User: The target comes from the Psychromonas PTS system N-acetylmuramic acid-specific EIIBC component: MEETIQEVINAVGGKDNIDSCTNCMTRLRLSLKDKNNADHLQIKRISGVFGVIETDQQLQIVLGPGKAQKAAEVLKNLVA

The starting binder is an antibody Fv: VH: QVQLQESGPGLVKPSETLSLTCTVSGFSISLYLSHWVRQAPGKGLEWLGVIYANGRTKYNTPFTSRLTISVDTSKNQFSLKLSSVTAADTAVYYCARLPRLDPAHWGQGTLVTVSS VL: EIVLTQSPDFQSVTPKEKVTITCRASQSVSNRLHWYQQKPDQSPKLLIKHASTLESGIPSRFSGSGSGTDFTLTINSLEAEDAATYYCQQDHNHPYTFGQGTKLEIK

Backbone model:
Amino acid sequence: MEETIQEVINAVGGKDNIDSCTNCMTRLRLSLKDKNNADHLQIKRISGVFGVIETDQQLQIVLGPGKAQKAAEVLKNLVA
Amino acid sequence: QVQLQESGPGLVKPSETLSLTCTVSGFSISLYLSHWVRQAPGKGLEWLGVIYANGRTKYNTPFTSRLTISVDTSKNQFSLKLSSVTAADTAVYYCARLPRLDPAHWGQGTLVTVSS
Amino acid sequence: EIVLTQSPDFQSVTPKEKVTITCRASQSVSNRLHWYQQKPDQSPKLLIKHASTLESGIPSRFSGSGSGTDFTLTINSLEAEDAATYYCQQDHNHPYTFGQGTKLEIK
């Protein structure tokens, strides 16, 4: 999990590009300082990532049931 | 709906251990970072430390030998113990979520006085 | 340790005037600089996060600017209820630190 989340951090432009991190049942939900620093193709190639959804306010990374909360916990350990 | 509430003794004798509990409602403490901050009377704010959902902690440098932060997820509570207190530890103690990655929210604060 | 130095320490201001408060970091904090308002016997209230993002429920007369080492909180058209102490806070690096505070009073 930690290696997967480090790859996510790199693909979204580094830890300083992440303004917030939450999760739902299946998705890691990020707000970014600069959305243009996220590489969607790089994110999609990460093992365990099933999809990427961008909204006006968030970048959402689909990880599937049972994984999103742990991913958010690991991300917060690495970023803050 | 979000609430953090500090509780514990308001008076502690010198050399003893200051012990506080933050009771959280409206969210699970396992989803956010949990911080302690204090403010001596008439003084500024001082960050004490953070506990992560996995139980790992980071403490402000002056407190590394005296401070213990712990979490009880089954009670949705986290706690502070500060050993060997002196008058310099008299302060209002706040539990808080801080804005780096989380929605900010502060408890009301509780005054702890260190006196004989 | 990142030291945050606010200016001024104290300011007495007339209602409806523009107020600026500065916060200088001893090294870069990127945009990880936040502003709080604290009234007597109350907990701090977040006004601005990440240098310039207005917190939900905060009046639009409050704004923040800057990045790196130099930051400004602006109150555009001061209200009587804005009498308080204001703190900046960084969370770019551990330990998290606060500025010494700026007390605003109304004339």
């Amino acid at each position: 999990m930690e290696e997967t989340i480090q790859e996510v951090i790199n693909a979204v432009g580094g830890k300083d590009n992440i303004d917030s991190c939450t999760n739902c049942m299946t998705r890691l939900r990020l707000s970014l300082k600069d959305k243009n620093n996220a590489d969607h193709l790089q994110i999609k190639r990460i093992s365990g990532v099933f999809g990427v959804i961008e909204t006006d306010q968030q970048l959402q990374i689909v990880l599937g049931p049972g994984k999103a909360q742990k991913a958010a916990e690991v991300l917060k350990n690495l970023v803050a | 709906q979000v609430q953090l509430q500090e509780s514990g003794p308001g008076l502690v004798k010198p050399s003893e251990t200051l012990s506080l509990t933050c009771t959280v409602s409206g969210f699970s403490i396992s989803l956010y970072l949990s911080h302690w901050v204090r403010q001596a009377p008439g003084k500024g704010l001082e960050w004490l430390g953070v506990i992560y959902a996995n139980g790992r902690t980071k403490y402000n440098t002056p407190f590394t030998s005296r401070l213990t932060i712990s979490v009880d997820t089954s009670k949705n509570q986290f706690s502070l113990k500060l050993s060997s207190v002196t008058a310099a530890d008299t302060a209002v103690y706040y539990c808080a979520r801080l804005p780096r990655l989380d929605p900010a929210h502060w408890g009301q604060g509780t005054l702890v006085t260190v006196s004989s | 340790e990142i030291v945050l130095t606010q200016s001024p320490d104290f300011q007495s201001v007339t209602p409806k005037e523009k107020v600026t408060i500065t916060c200088r970091a001893s090294q870069s904090v990127s945009n990880r600089l936040h502003w709080y308002q604290q009234k007597p016997d109350q907990s701090p209230k977040l006004l601005i996060k990440h240098a310039s993002t207005l917190e939900s429920g905060i009046p639009s007369r409050f704004s923040g600017s800057g990045s790196g080492t130099d930051f400004t909180l602006t109150i555009n058209s001061l209200e009587a209820e804005d009498a308080a102490t204001y703190y900046c806070q960084q969370d770019h690096n551990h330990p998290y630190t606060f500025g010494q505070g700026t007390k605003l009073e109304i004339k």

Where do they meet?

Reply: The heavy chain (HC) mainly covers the target's helical stretch around Lys76, while the light chain (LC) faces Asp16, Asp19 and Lys33. All structures and outcomes here are computed, not measured. Binder residues are marked HC or LC, unmarked ones are the target's, and numbering is sequential along each chain.

User: HC Leu31, in CDR-H1, touches target Gln69 and hydrogen-bonds through its backbone to Lys76. Hypothetically, would HC L31E make binding worse or better?

Reply: Better, as predicted here, making this the current lead. The backbone bond stays and the Gln69 packing goes, while HC Ser30 bonds to Gln69 and HC Tyr52 meets Lys76. Any benefit may be indirect, since the glutamate adds no contact.

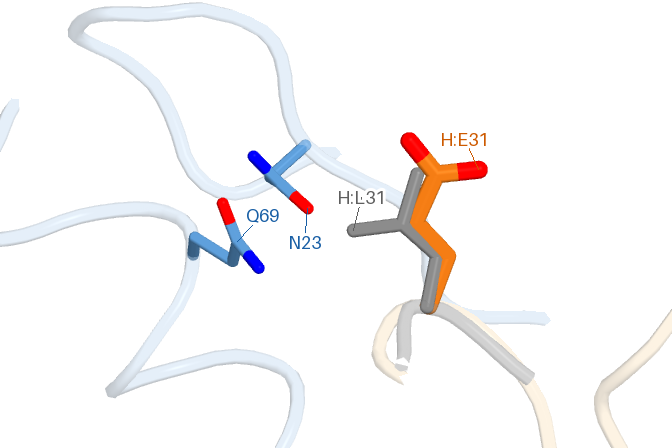
HC L31E near target Asn23 and Gln69, with the old side chain gray, the new one orange and target residues blue. Here and below, any dashes link polar atoms that lie close in one sampled model; a bond that most other predictions lack is treated as absent in the text.

User: LC Arg32, in CDR-L1, forms salt bridges with Asp16 and Asp19 and bonds to the Asp16 and Ile18 backbone. Does LC R32N gain or lose affinity?

Reply: It loses much of its predicted affinity. Asparagine only grazes Asp16 and Lys33, and HC Leu101 loses its backbone bond with Cys21. A short, neutral side chain probably cannot serve this acidic patch.

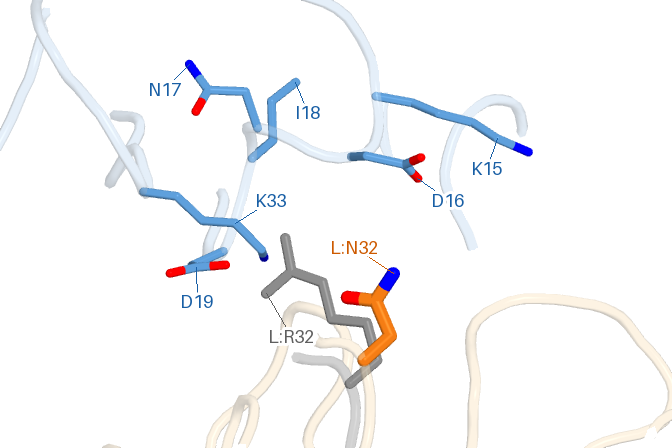
LC R32N near target Asp16, Ile18 and Asp19.

User: Predict how LC R32K, replacing that same arginine, affects complex formation.

Reply: Complex formation is predicted to be favoured, and this variant becomes the current lead. Lysine keeps the backbone bonds and the Asp19 salt bridge, and rests against Asp16 without bridging to it. LC Asn31 gains a bond to Asp19, and LC His92 replaces LC Ser30 in bonding to Asp16. Lysine plausibly supplies the charge and reach while leaving its neighbours more room.

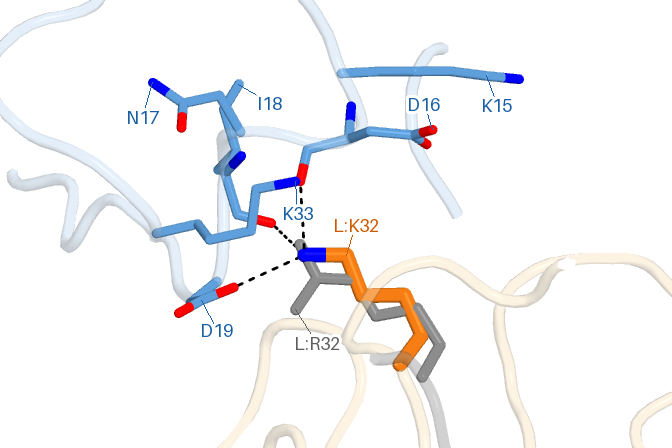
LC R32K near target Asp16, Ile18 and Asp19.

User: HC Leu101, in CDR-H3, nestles among Ile18, Ser20, Lys76, Val79 and Ala80, pairing backbones with Cys21. Would binding be better or worse after HC L101W?

Reply: Far worse, the prediction suggests. No reliable bound arrangement emerges, perhaps because tryptophan is too bulky for this niche.

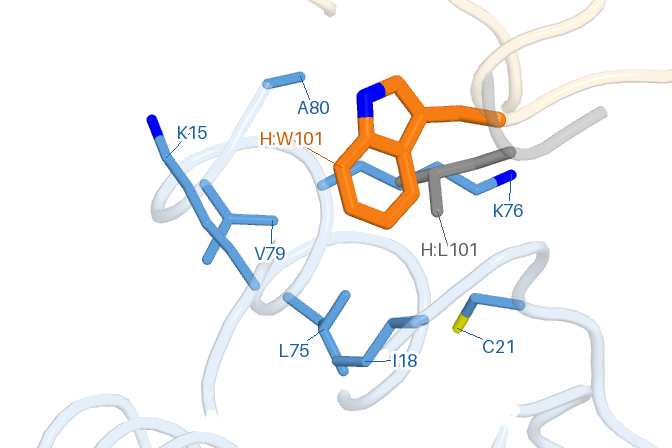
HC L101W near target Ile18, Cys21 and Val79.

User: LC His50, in CDR-L2, lies against Asp19 and bonds to its backbone. With LC H50F, would the binder hold on more firmly?

Reply: No, it is predicted to hold far less firmly. Phenylalanine still touches Asp19 but cannot make the hydrogen bond. HC Leu101 gains a backbone bond with Asp19 yet loses contact with Ile18 and Ser20, so the histidine may help align the interface.

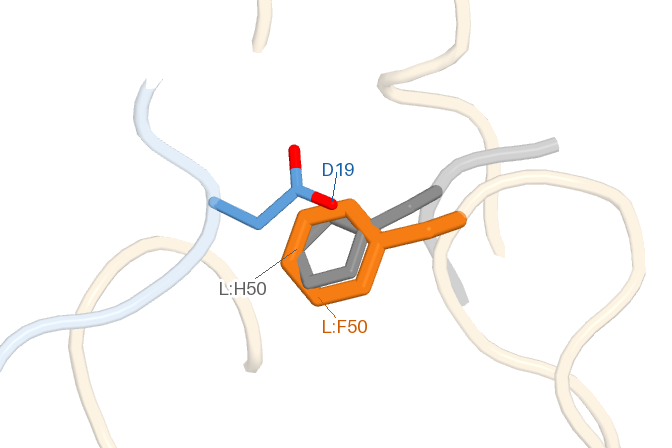
LC H50F beside target Asp19.

User: HC Arg100, in CDR-H3, hydrogen-bonds to the backbone of Lys15 and Ile18. What affinity change is expected for HC R100I?

Reply: A large predicted decrease, with no dependable placement on the target. Isoleucine's side chain cannot donate hydrogen bonds, which probably costs an anchor.

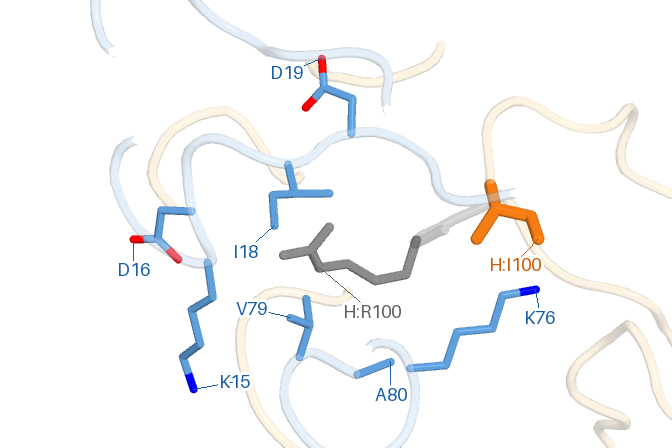
HC R100I overlaid on the earlier pose, near target Lys15 and Ile18.

User: Would HC R100F, putting a ring in place of that backbone-binding arginine, make binding worse or better?

Reply: Far worse, by prediction. The ring settles against Val79 and Ala80 instead, while HC Asn54 and HC Arg56 lose their bonds to Asn77. Nonpolar contact apparently cannot replace the arginine's bonds.

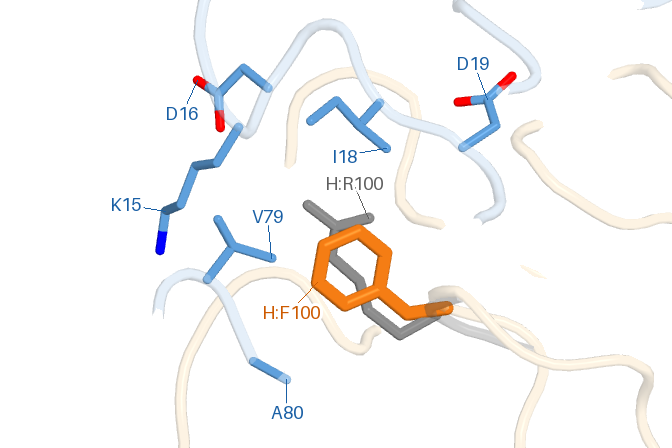
HC R100F near target Lys15, Ile18, Val79 and Ala80.

User: Does HC L101R, replacing the leucine between Ile18 and Val79, gain or lose affinity?

Reply: Computed affinity falls steeply, and the binder finds no convincing position. A long, charged side chain probably suits this partly nonpolar niche poorly, especially beside Lys76.

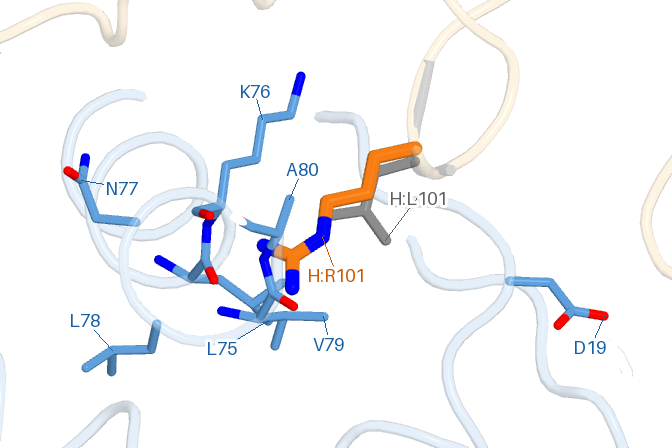
HC L101R overlaid on the earlier pose, near target Lys76 and Val79.

User: Predict the outcome of HC R100Y, at the arginine that reaches Lys15 and Ile18.

Reply: Complex formation is predicted to be strongly disfavoured, and the docking is uncertain. Tyrosine can donate a hydrogen bond, but presumably misses arginine's charge and flexible reach.

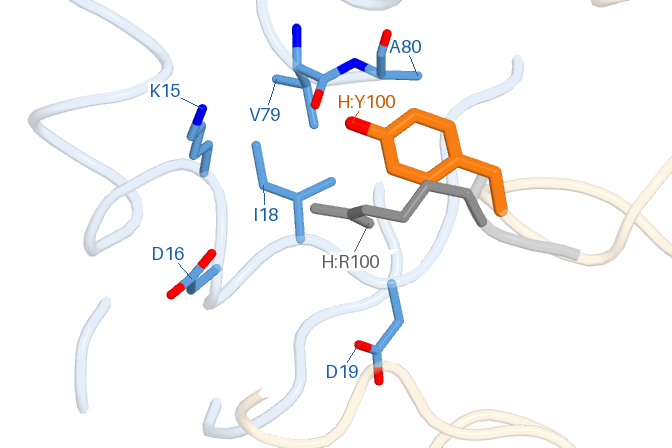
HC R100Y overlaid on the earlier pose, near target Lys15 and Ile18.

User: HC Leu33, in CDR-H1, rests against Lys76. Would binding be better or worse after HC L33W?

Reply: Much worse in the prediction, which yields no trustworthy complex. The large ring may crowd the space around Lys76.

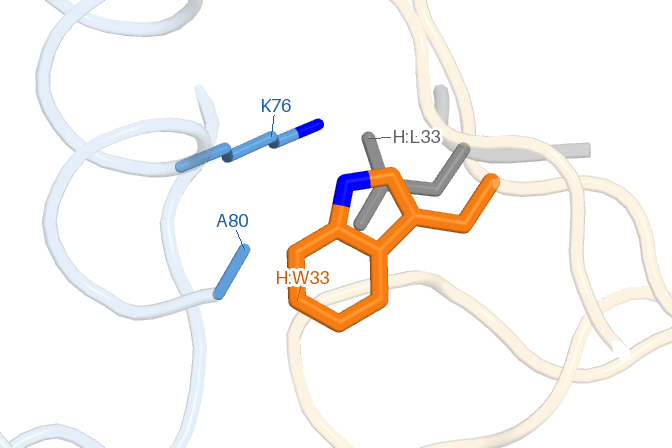
HC L33W near target Lys76 and Ala80.

User: LC Asn31, in CDR-L1, bonds to Asp19 and touches Lys33. Would LC N31K give a firmer hold?

Reply: No, a weaker hold is expected. The Lys33 contact survives but the Asp19 bond disappears, and a positive charge beside Lys33 may add repulsion.

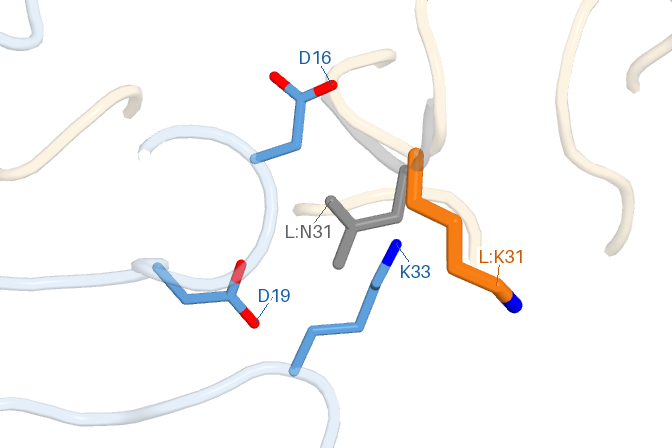
LC N31K near target Asp19 and Lys33.

User: What is the expected affinity change for LC N31P, which replaces the same partner of Asp19?

Reply: A large decrease is expected. Proline touches Asp16 and Lys33, but the Asp19 bond goes, as does LC Ser30's bond to Lys33. Despite new contacts elsewhere, losing the amide seems costly again, and proline may also strain the loop.

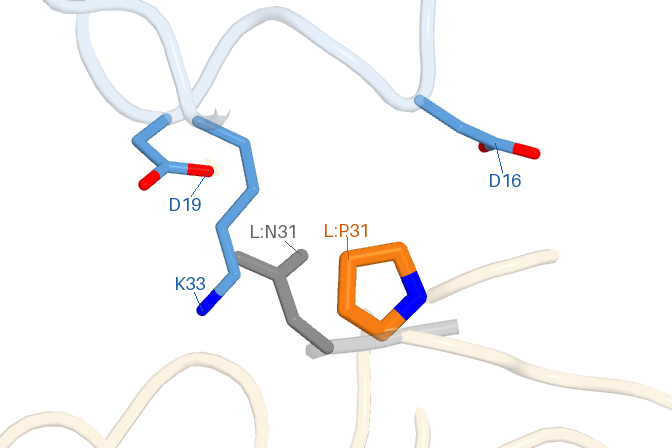
LC N31P near target Asp16, Asp19 and Lys33.

User: HC Ser30, in CDR-H1, now only brushes Gln69 and Glu73. Would HC S30G make binding worse or better?

Reply: Neither, by prediction, so the current lead keeps serine. Glycine still skims Glu73, suggesting this side chain contributes little.

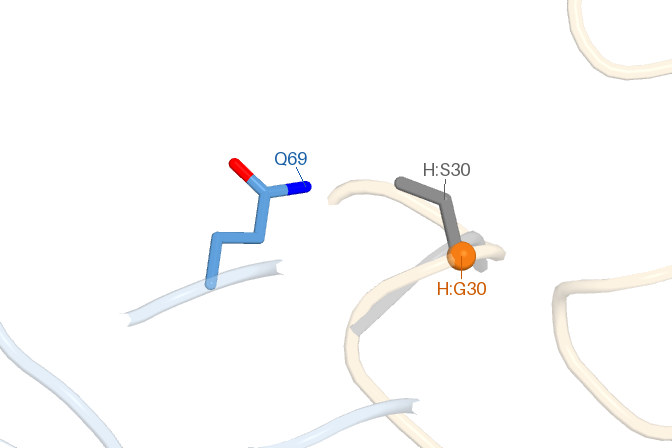
HC S30G near target Gln69.

User: HC Pro99, in CDR-H3, has only glancing contact with Asp19. Does HC P99Y gain or lose affinity?

Reply: It loses heavily in predicted affinity, with no well-defined binding mode. That faint contact doesn't explain the loss, but proline may shape the loop carrying HC Arg100 and HC Leu101.

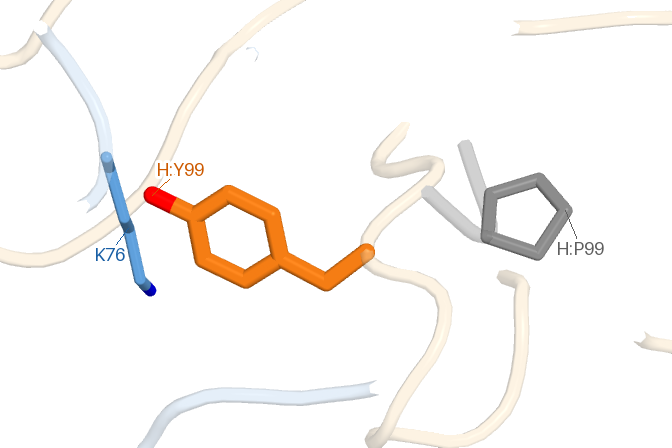
HC P99Y overlaid on the earlier pose, near target Lys76.

User: Predict the effect of HC L33N, at the leucine lying against Lys76.

Reply: Complex formation is predicted to be heavily disfavoured, and no reliable fit appears. With both polar asparagine and bulky tryptophan faring badly, Lys76's hydrocarbon stem seems to need a medium-sized nonpolar partner.

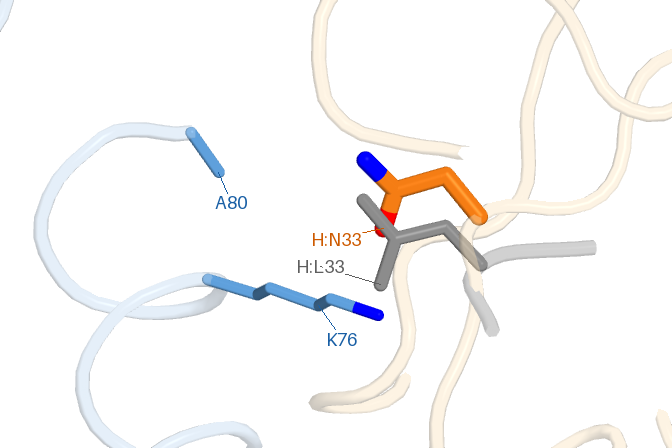
HC L33N near target Lys76 and Ala80.

User: HC Glu31 bonds through its backbone to Lys76. Would binding be better or worse after the reverse mutation, HC E31L?

Reply: Neither, it is predicted to be similar, so glutamate stays. Leucine regains the Gln69 contact and keeps the backbone bond. Glutamate's earlier advantage does not show now that LC Lys32 is present, and the contacts don't explain why.

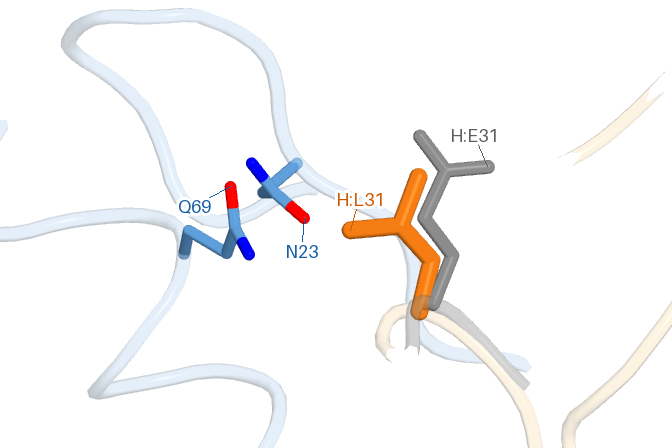
HC E31L near target Asn23 and Gln69.

User: HC Arg56, in CDR-H2, bonds to Asn77's side chain and backbone. Would HC R56K tighten the hold?

Reply: No, the modelled hold is about as firm as before, and arginine stays. Lysine scarcely reaches Asn77, so those bonds appear dispensable.

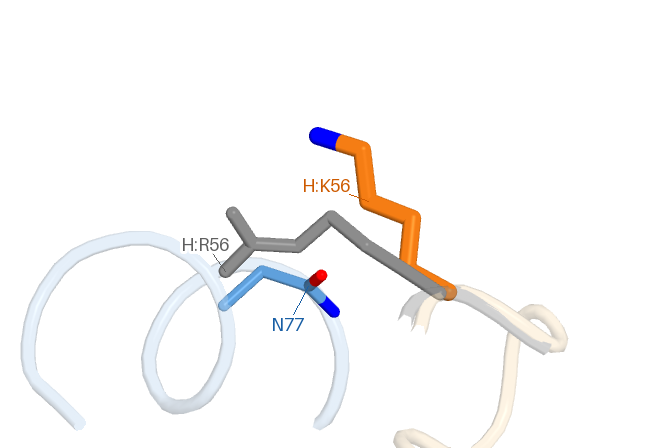
HC R56K near target Asn77.

User: What affinity change is expected for HC R100P, at the arginine bonded to Lys15 and Ile18?

Reply: A sharp predicted decrease, without a credible bound structure. Proline removes the hydrogen-bond donors and charge that seem to matter here, and may also distort CDR-H3.

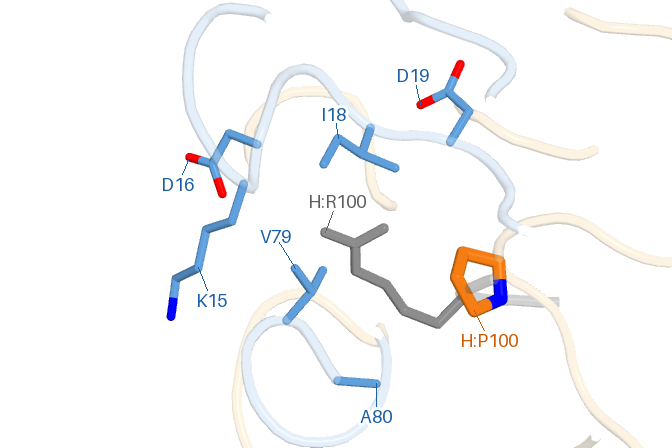
HC R100P overlaid on the earlier pose, near target Lys15 and Ile18.

User: Which design comes out best overall?

Reply: The variant carrying HC L31E and LC R32K, predicted to bind far better than the start: VH: QVQLQESGPGLVKPSETLSLTCTVSGFSISEYLSHWVRQAPGKGLEWLGVIYANGRTKYNTPFTSRLTISVDTSKNQFSLKLSSVTAADTAVYYCARLPRLDPAHWGQGTLVTVSS VL: EIVLTQSPDFQSVTPKEKVTITCRASQSVSNKLHWYQQKPDQSPKLLIKHASTLESGIPSRFSGSGSGTDFTLTINSLEAEDAATYYCQQDHNHPYTFGQGTKLEIK

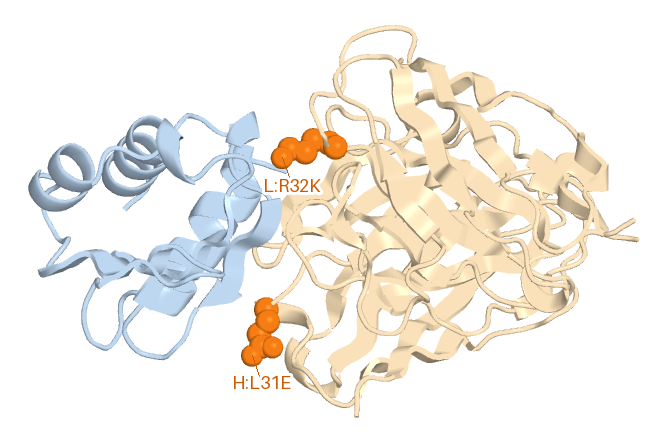
The final complex, with the target pale blue, the binder pale orange and the HC L31E and LC R32K side chains as orange spheres.

User: What does this target want from a binder?

Reply: The predictions favour a CDR-H3 with HC Arg100 reaching the backbone of Lys15 and Ile18, HC Leu101 filling the niche beside Val79, and HC Pro99 probably shaping the loop. Target Lys76 prefers a medium nonpolar neighbour, HC Leu33. It also meets HC Tyr52 and forms a salt bridge with HC Asp102, though no variant tests those positions.

Around Asp16 and Asp19, the predictions favour a long positive side chain, best supplied by LC Lys32, supported by hydrogen bonds from LC Asn31 and LC His50. HC positions 30, 31 and 56 look more tolerant. The changes to avoid are bulky or polar replacements for the interface leucines, and any that strip hydrogen bonds from the target's Lys15 to Asp19 stretch.